# Nanobody design against riboflavin kinase

The target was riboflavin kinase from unclassified Candidatus Bathyarchaeota.

Target sequence: MFHYFGEGTLPETLVIKGKVFSGSGEGAKYVKLPWVKKQIAAKCGFTPYPGTLNVRLVEKNFVLKDLAKKVKAVEISSKEGFCRGVCFRAIFKDSTECVIVLPEITGYPDNIVEIVAPVNLREKFGLKDGETVEVKIVLE

Starting nanobody, numbered sequentially along its chain: DVQLQASGGGSVQAGGSLRLSCVASQNIDSFVYMGWYRQVPGSQRERVALIVPDYIDYAGSVEGRFTISRDNAKNSIYLQMNNLKPEDSAVYYCRAYDSGTYWGQGTQVTVSS

Predicted complex (target, then binder):
């Protein structure tokens, strides 16, 4: 019934802003795991590029895990001693369907998001460290 | 069956203030989000302000002038509208979402030059 770019009214989204940064976050390691990649492909409908676009949020008071209590996020089951995680459906640059990955790891930073897409977003959009970007989180 | 009742509209001179209220028929903690939208005849409704847990998003044209807030004890959200301009004239609607979409009835805001 509900789908991302379905006929009629588009789902409501929440726009968050942040600055691109470089680094190997826990999300990047997580999405490279075979069972995580397999679940993203099966549950989110795309084969993930093996990496993340890392964004440090400029939004004060936004905590992604609090949103997980309200939004129907996609669950990624645990395996081999790794924690479970969730994915939020998102749109980058009003064109690219992607997900934000939130691994359930103790100490995971509250002020970053790690974006997984079918392509390398940094290369596709020519993104540089420090550049401000927006990502739309699907709320419905 | 969720009901939303919006009120507080009226006529004011440019530079004036109004405060809109939206009372829900149930606990507003149950919603994923609530928001204020506005519509001028012949146009689509546009988002004015959105409130989710711990975060608020405003349309750029109202940022710094409008403030959305919530009072869980009264099952209400509010929109404080300051420094009103003629282009803010519209019918204002409140909205809530939990897995269905609920709209309040509109309240007219008219800002004269």
């Amino acid at each position: 019934m509900f789908h991302y770019f379905g006929e009629g009214t588009l789902p409501e989204t929440l726009v968050i802003k942040g600055k691109v940064f470089s680094g190997s976050g826990e999300g990047a390691k997580y999405v490279k795991l075979p069972w995580v990649k397999k679940q993203i492909a099966a549950k989110c409908g795309f084969t993930p590029y093996p990496g993340t676009l890392n964004v440090r949020l400029v939004e004060k008071n936004f905590v992604l895990k609090d949103l997980a209590k309200k939004v129907k996020a996609v669950e990624i089951s645990s395996k081999e001693g790794f924690c479970r995680g969730v994915c939020f459906r998102a749109i980058f640059k009003d064109s690219t369907e992607c997900v934000i990955v939130l691994p359930e790891i103790t100490g995971y930073p509250d002020n970053i998001v790690e974006i997984v897409a079918p392509v390398n977003l940094r290369e596709k959009f020519g993104l540089k460290d420090g550049e401000t970007v927006e990502v739309k989180i699907v709320l419905e | 069956d969720v009901q939303l009742q919006a009120s507080g509209g009226g006529s004011v001179q440019a530079g004036g203030s109004l405060r809109l209220s939206c009372v829900a028929s149930q606990n507003i903690d149950s919603f994923v989000y609530m928001g204020w939208y506005r519509q001028v005849p012949g146009s689509q409704r546009e988002r004015v302000a959105l409130i989710v847990p711990d975060y608020i998003d405003y349309a750029g044209s109202v940022e710094g002038r409008f403030t959305i807030s919530r009072d869980n004890a009264k099952n209400s959200i509010y929109l404080q509208m300051n420094n009103l301009k003629p282009e803010d004239s519209a019918v204002y609607y409140c909205r809530a979402y939990d897995s269905g979409t609920y709209w309040g009835q509109g309240t007219q805001v008219t800002v004269s030059s």

All structures and effects on binding were computed, and none was tested experimentally.

## The binder's loops and the target's acidic residues

The first trial, Y to I at position 55 (CDR2) and Y to K at position 97 (CDR3) in the binder, greatly weakened predicted binding. Binder Y55 had rested against target L14, E59 and F62, with a hydrogen bond to E59, while binder Y97 lay against target E140. The variant could not be placed reliably, so neither lost ring could be singled out. The starting sequence remained the working design.

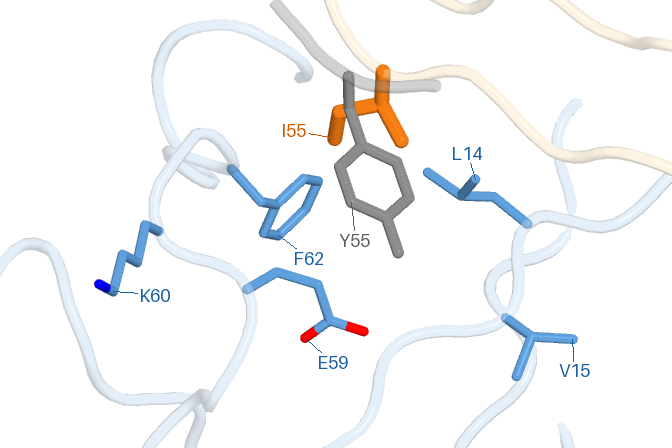
Y to I at position 55 near target L14, E59 and F62, with the old side chain gray, the new one orange and target residues blue. Dashes in these pictures mark polar contacts in a single prediction; some don't hold up in repeat predictions, and the text doesn't count them.

Y to H at position 33 (CDR1) with Y to W at position 97 was a large loss for predicted binding. Binder Y33 had touched target E12 and L139 and hydrogen-bonded to E140, which binder Y97 also met. No dependable pose emerged. Both replacements were aromatic, suggesting that ring size or polarity mattered at one or both positions.

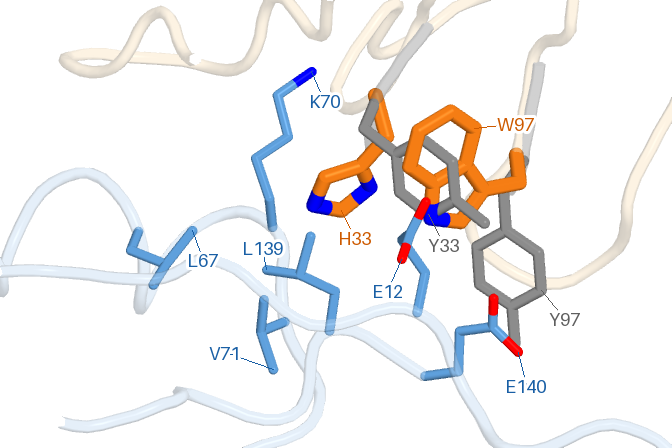
Y to H at position 33 and Y to W at position 97, overlaid on the earlier pose beside target E12, L139 and E140.

Next came D to N at position 54 (CDR2) and D to L at position 98 (CDR3), which improved modelled binding. Binder D54 had held a negative charge near target D66, whereas neutral N54 hydrogen-bonded to it. Position 98 made no lasting contact before or after, and binder F31 lost its backbone hydrogen bond to target K70. Relief of repulsion was the likeliest explanation, though the edits were not separated. Both entered the working design.

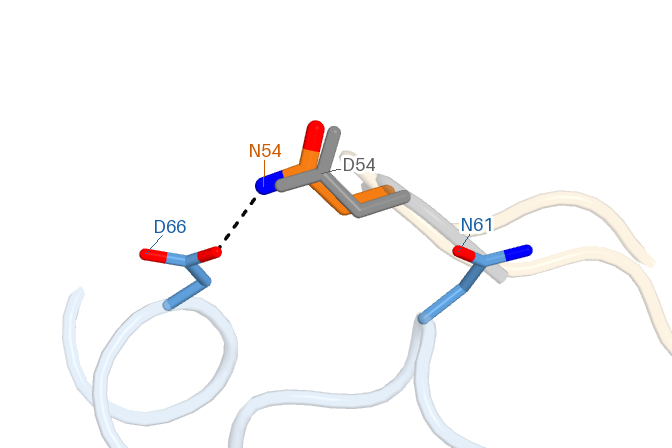
D to N at position 54 beside target N61 and D66.

Taken together, Y to I at position 33 and L to E at position 50 (CDR2) appeared to strongly disfavor binding in the model. Binder Y33 had contacted target E12, L139 and E140, and binder L50 had leaned on target E12. The variant had no trustworthy pose, but losing the ring and putting a carboxylate beside a glutamate were both plausible costs.

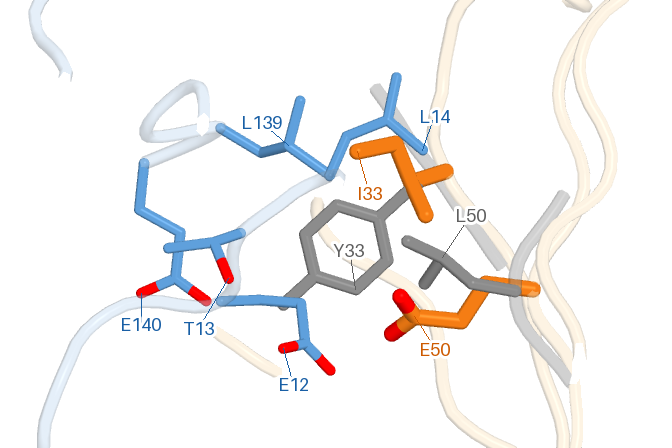
Y to I at position 33 and L to E at position 50, overlaid on the earlier pose near target E12, L139 and E140.

## CDR2 and the neighboring CDR1 contacts

Two CDR2 edits in the binder, N to D at position 54 and D to E at position 57, left predicted binding about as it was. Binder D54 again faced the like charge of target D66. Binder D57 had only grazed target L14 and V15, while the longer E57 settled against both and hydrogen-bonded to the V15 backbone. Binder L50 lost contact with target E12. Gains and costs may have cancelled, and neither edit was kept.

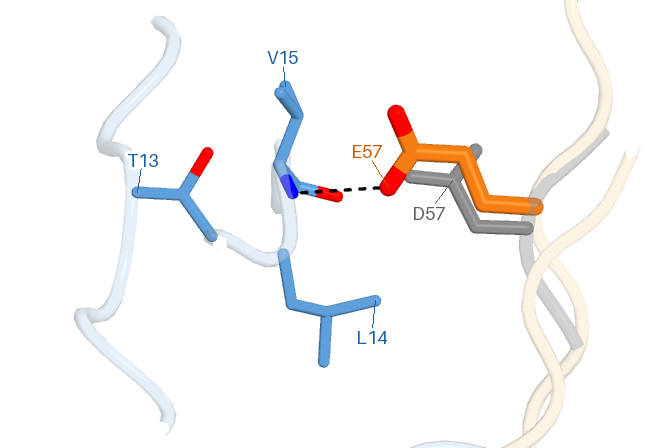
D to E at position 57 alongside target T13, L14 and V15.

Y to F at position 33 with N to D at position 54 was a large loss for computed binding. The edits removed the hydroxyl available to bond with target E140 and replaced the amide bonded to target D66 with an acid. Disturbing both polar contacts may have been too much, although no reliable pose was available to show it.

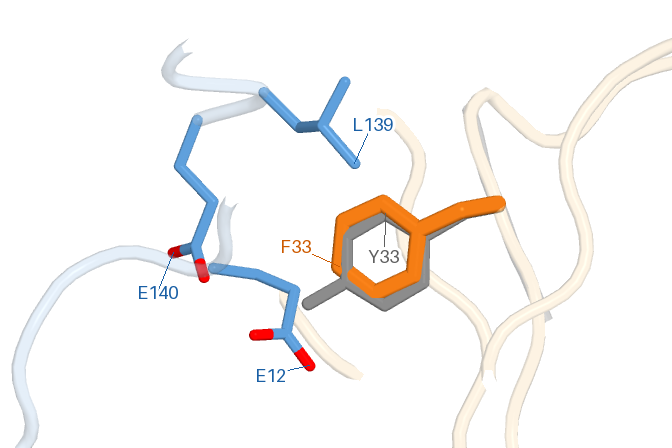
Y to F at position 33 near target E12, L139 and E140.

The next trial combined N to D at position 54 with Y to N at position 55, which sharply worsened predicted binding. Binder D54 traded the hydrogen bond to target D66 for a like-charge approach. Binder N55 still reached target L14 and F62 but no longer E59, and binder V52 gained contact with target L14. A small polar amide probably covered this hydrophobic patch poorly, adding to the repulsion.

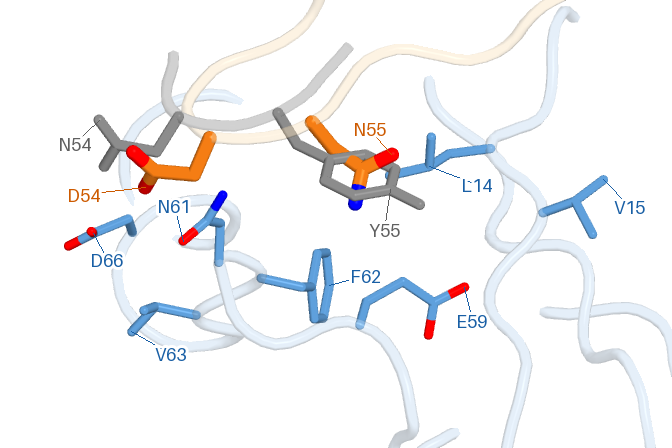
N to D at position 54 and Y to N at position 55, with target L14, E59, F62 and D66.

As a pair, P to L at position 53 and I to T at position 56, both in CDR2, appeared to favor modelled binding. Binder P53 had touched only target K70, whereas L53 spanned D66 and K70, a turn apart on the target helix. Position 56 had no persistent contact in either form. Binder F31 regained its backbone hydrogen bond to target K70, while binder N54 lost its bond to target D66. Leucine's longer reach plausibly helped, though an indirect effect of threonine remained possible. Both edits joined the working design.

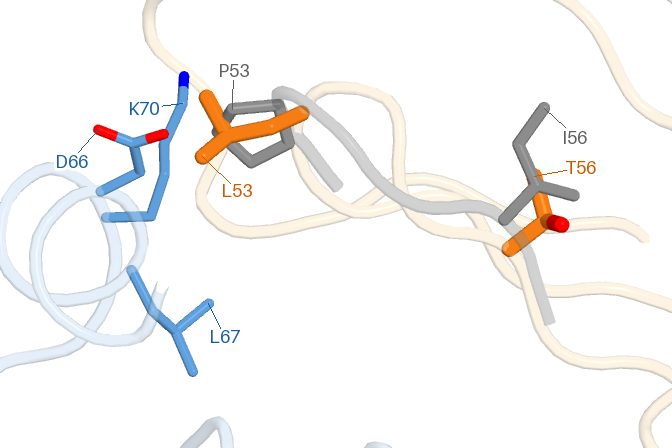
P to L at position 53 and I to T at position 56, with target D66, L67 and K70.

## Around target E12 and the C-terminus

Repeated on this working design, Y to F at position 33 and N to D at position 54 in the binder weakened predicted binding. Binder F33 still lay against target E12, L139 and E140 but could not hydrogen-bond to E140. Position 54 had no stable contact either way. The missing bond was the visible cost, though added negative charge near an acidic surface may also have counted.

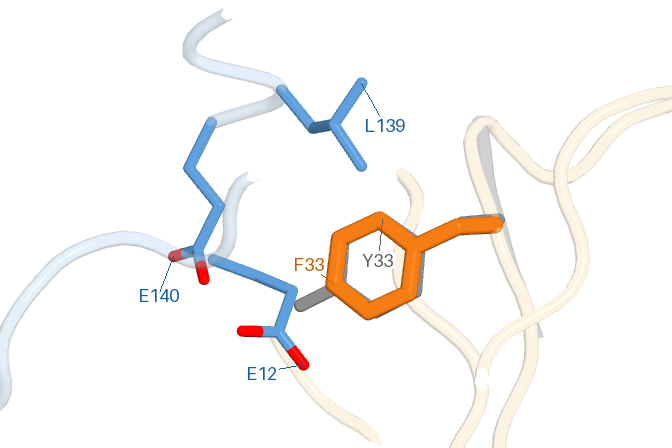
Y to F at position 33 among target E12, L139 and E140.

R to Y at position 95 with Y to H at position 97, both in CDR3, was a large loss for expected binding. Binder R95 had formed salt bridges with target E12 and E140, and binder Y97 had rested on the latter. The model found no convincing placement for the variant. Removing a positive charge between two glutamates was a likely cause, but the smaller ring at position 97 could have contributed.

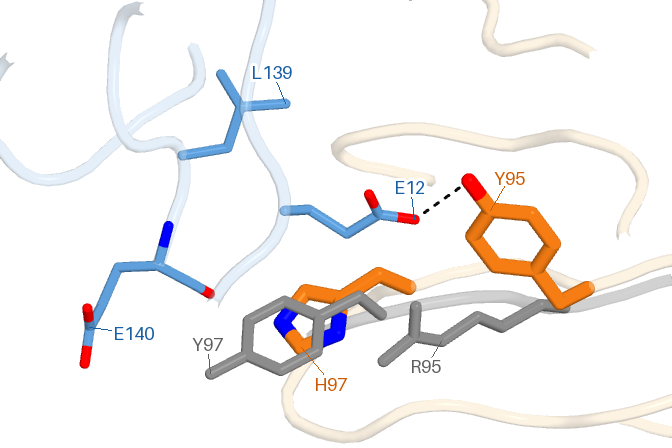
R to Y at position 95 and Y to H at position 97 near target E12, L139 and E140.

Then came Y to F at position 33 with L to M at position 53, which left modelled binding roughly unchanged. Binder F33 again kept its packing without the hydrogen bond to target E140, and binder M53 met target D66 and K70 as leucine had. Binder Y55 exchanged contact with target L14 for N61. The hydroxyl at position 33 therefore seemed dispensable here, unless methionine compensated for it. The working design stayed as it was.

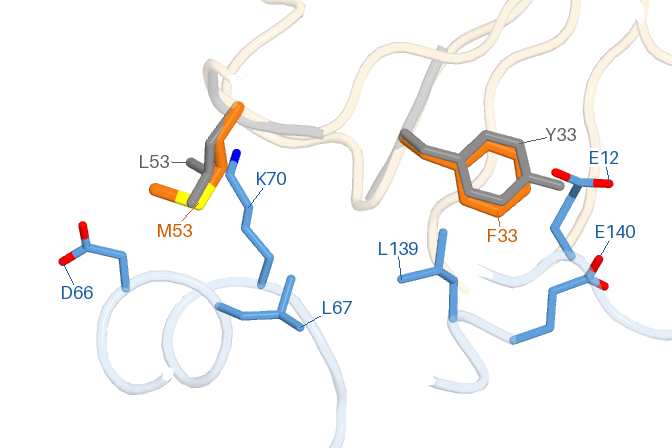
Y to F at position 33 and L to M at position 53, with target E12, D66, K70 and E140.

## The target strand, the helix and their surroundings

Taken together, Y to I at position 55 and D to Q at position 57 appeared to favor predicted binding. Binder I55 kept contact with target L14 and F62 but gave up the hydrogen bonds that tyrosine had by then formed with the backbone of target N61 and V63. Where binder D57 had only brushed the strand, Q57 lay against target L14 and V15 and hydrogen-bonded to the V15 backbone. Binder V52 also gained contact with target L14. Glutamine offered glutamate's reach without its charge, while isoleucine apparently sufficed for the hydrophobic patch. Both edits were carried forward.

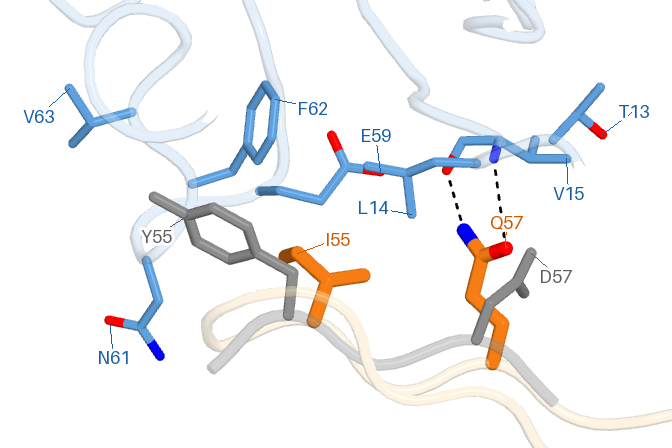
Y to I at position 55 and D to Q at position 57 beside target L14, V15 and F62.

The CDR1 and CDR2 edits Y to I at position 33 and I to L at position 55 in the binder greatly weakened computed binding. Binder I33 touched target E12 and L139 but lost E140 entirely, while binder L55 kept target L14 and F62 and added E59. Binder F31 and L53 lost their holds on target K70, and binder R95 gained packing and a salt bridge at target E12 as binder R47 lost its packing there. Since position 55 kept its contacts, the missing ring at position 33 was the likelier cause.

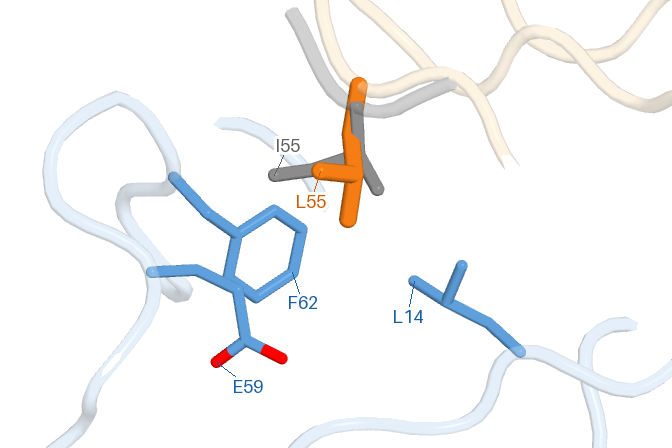
I to L at position 55 near target L14, E59 and F62.

F to W at position 31 (CDR1) with Y to K at position 97 was a loss for predicted binding. Binder W31 only skimmed target K70, without the earlier backbone hydrogen bond. Binder K97 touched target E140 but formed no salt bridge despite its charge. Binder R95 gained a salt bridge to target E12, while binder Y33, R47 and V52 lost packing against target E140, E12 and L139, respectively. The pair seemed to loosen the fit broadly.

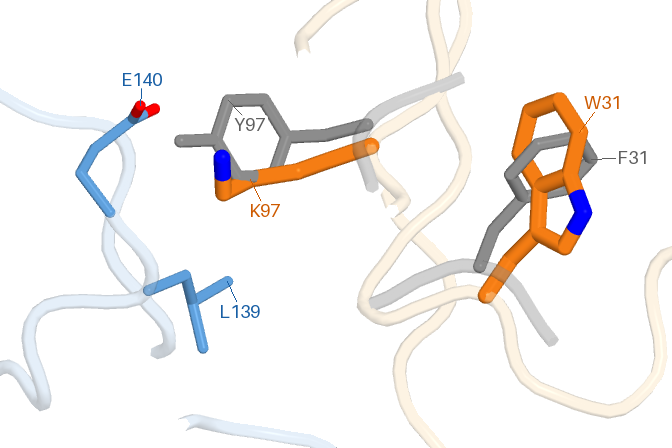
F to W at position 31 and Y to K at position 97, with target L139 and E140.

Another trial made L to V at position 53 and Q to S at position 57, which worsened modelled binding. Binder L53 had covered target D66, L67 and K70, but V53 reached only K70. Binder S57 scarcely met target L14 and lost both the packing and the backbone hydrogen bond at target V15. Both side chains were probably too short.

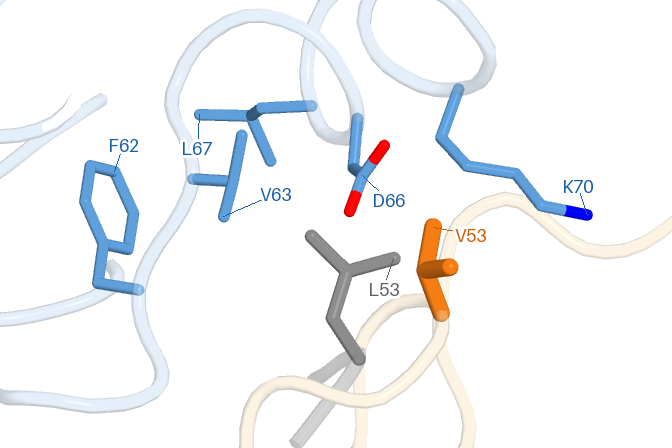
L to V at position 53 facing target D66, L67 and K70.

In combination, V to W at position 52 (CDR2) and Q to Y at position 57 appeared to strongly disfavor predicted binding. Binder V52 had nestled against target L14 and L139, and binder Q57 had bonded to the target strand at V15. Crowding by the large rings was a reasonable guess, but the variant gave no credible pose to confirm it.

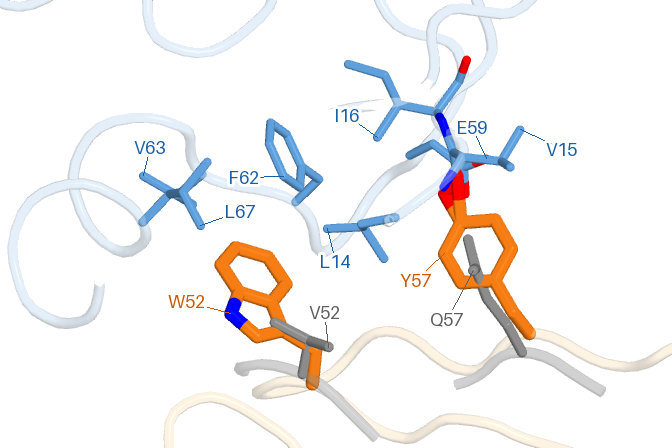
V to W at position 52 and Q to Y at position 57 near target L14, V15 and F62.

## The whole interface

The best design was the working design that emerged from Y to I at position 55 and D to Q at position 57. It also carried binder L53, N54, T56 and L98. Its interface was modelled with confidence, and its predicted binding was far better than that of the starting design.

Final sequence: DVQLQASGGGSVQAGGSLRLSCVASQNIDSFVYMGWYRQVPGSQRERVALIVLNITQYAGSVEGRFTISRDNAKNSIYLQMNNLKPEDSAVYYCRAYLSGTYWGQGTQVTVSS

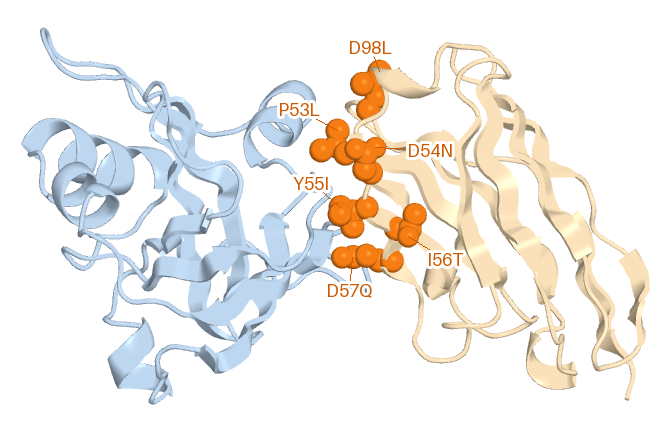
The final complex, with the target pale blue, the binder pale orange and side chains that differ from the start as orange spheres.

Around target E12, L139 and E140, the predictions favored keeping binder Y33, R95 and Y97, which combined aromatic packing with positive charge. Phenylalanine at position 33 was tolerated in only one pairing. Binder L50 and the unedited framework residues Y37 and R47 also held target E12, while binder D29 and F31 made backbone hydrogen bonds to target K70.

In CDR2, the predictions favored compact valine at position 52, a longer hydrophobic side chain at 53 for the helix, neutral asparagine at 54, a hydrophobic side chain at 55 for target L14 and F62, and glutamine at 57 to reach the strand backbone. Because edits came in pairs, each preference remained an inference. The predictions argued against acids at binder positions 50 and 54, histidine or isoleucine at 33, lysine at 97, asparagine at 55, shortening 53 and 57 together, and bulky rings at both 52 and 57.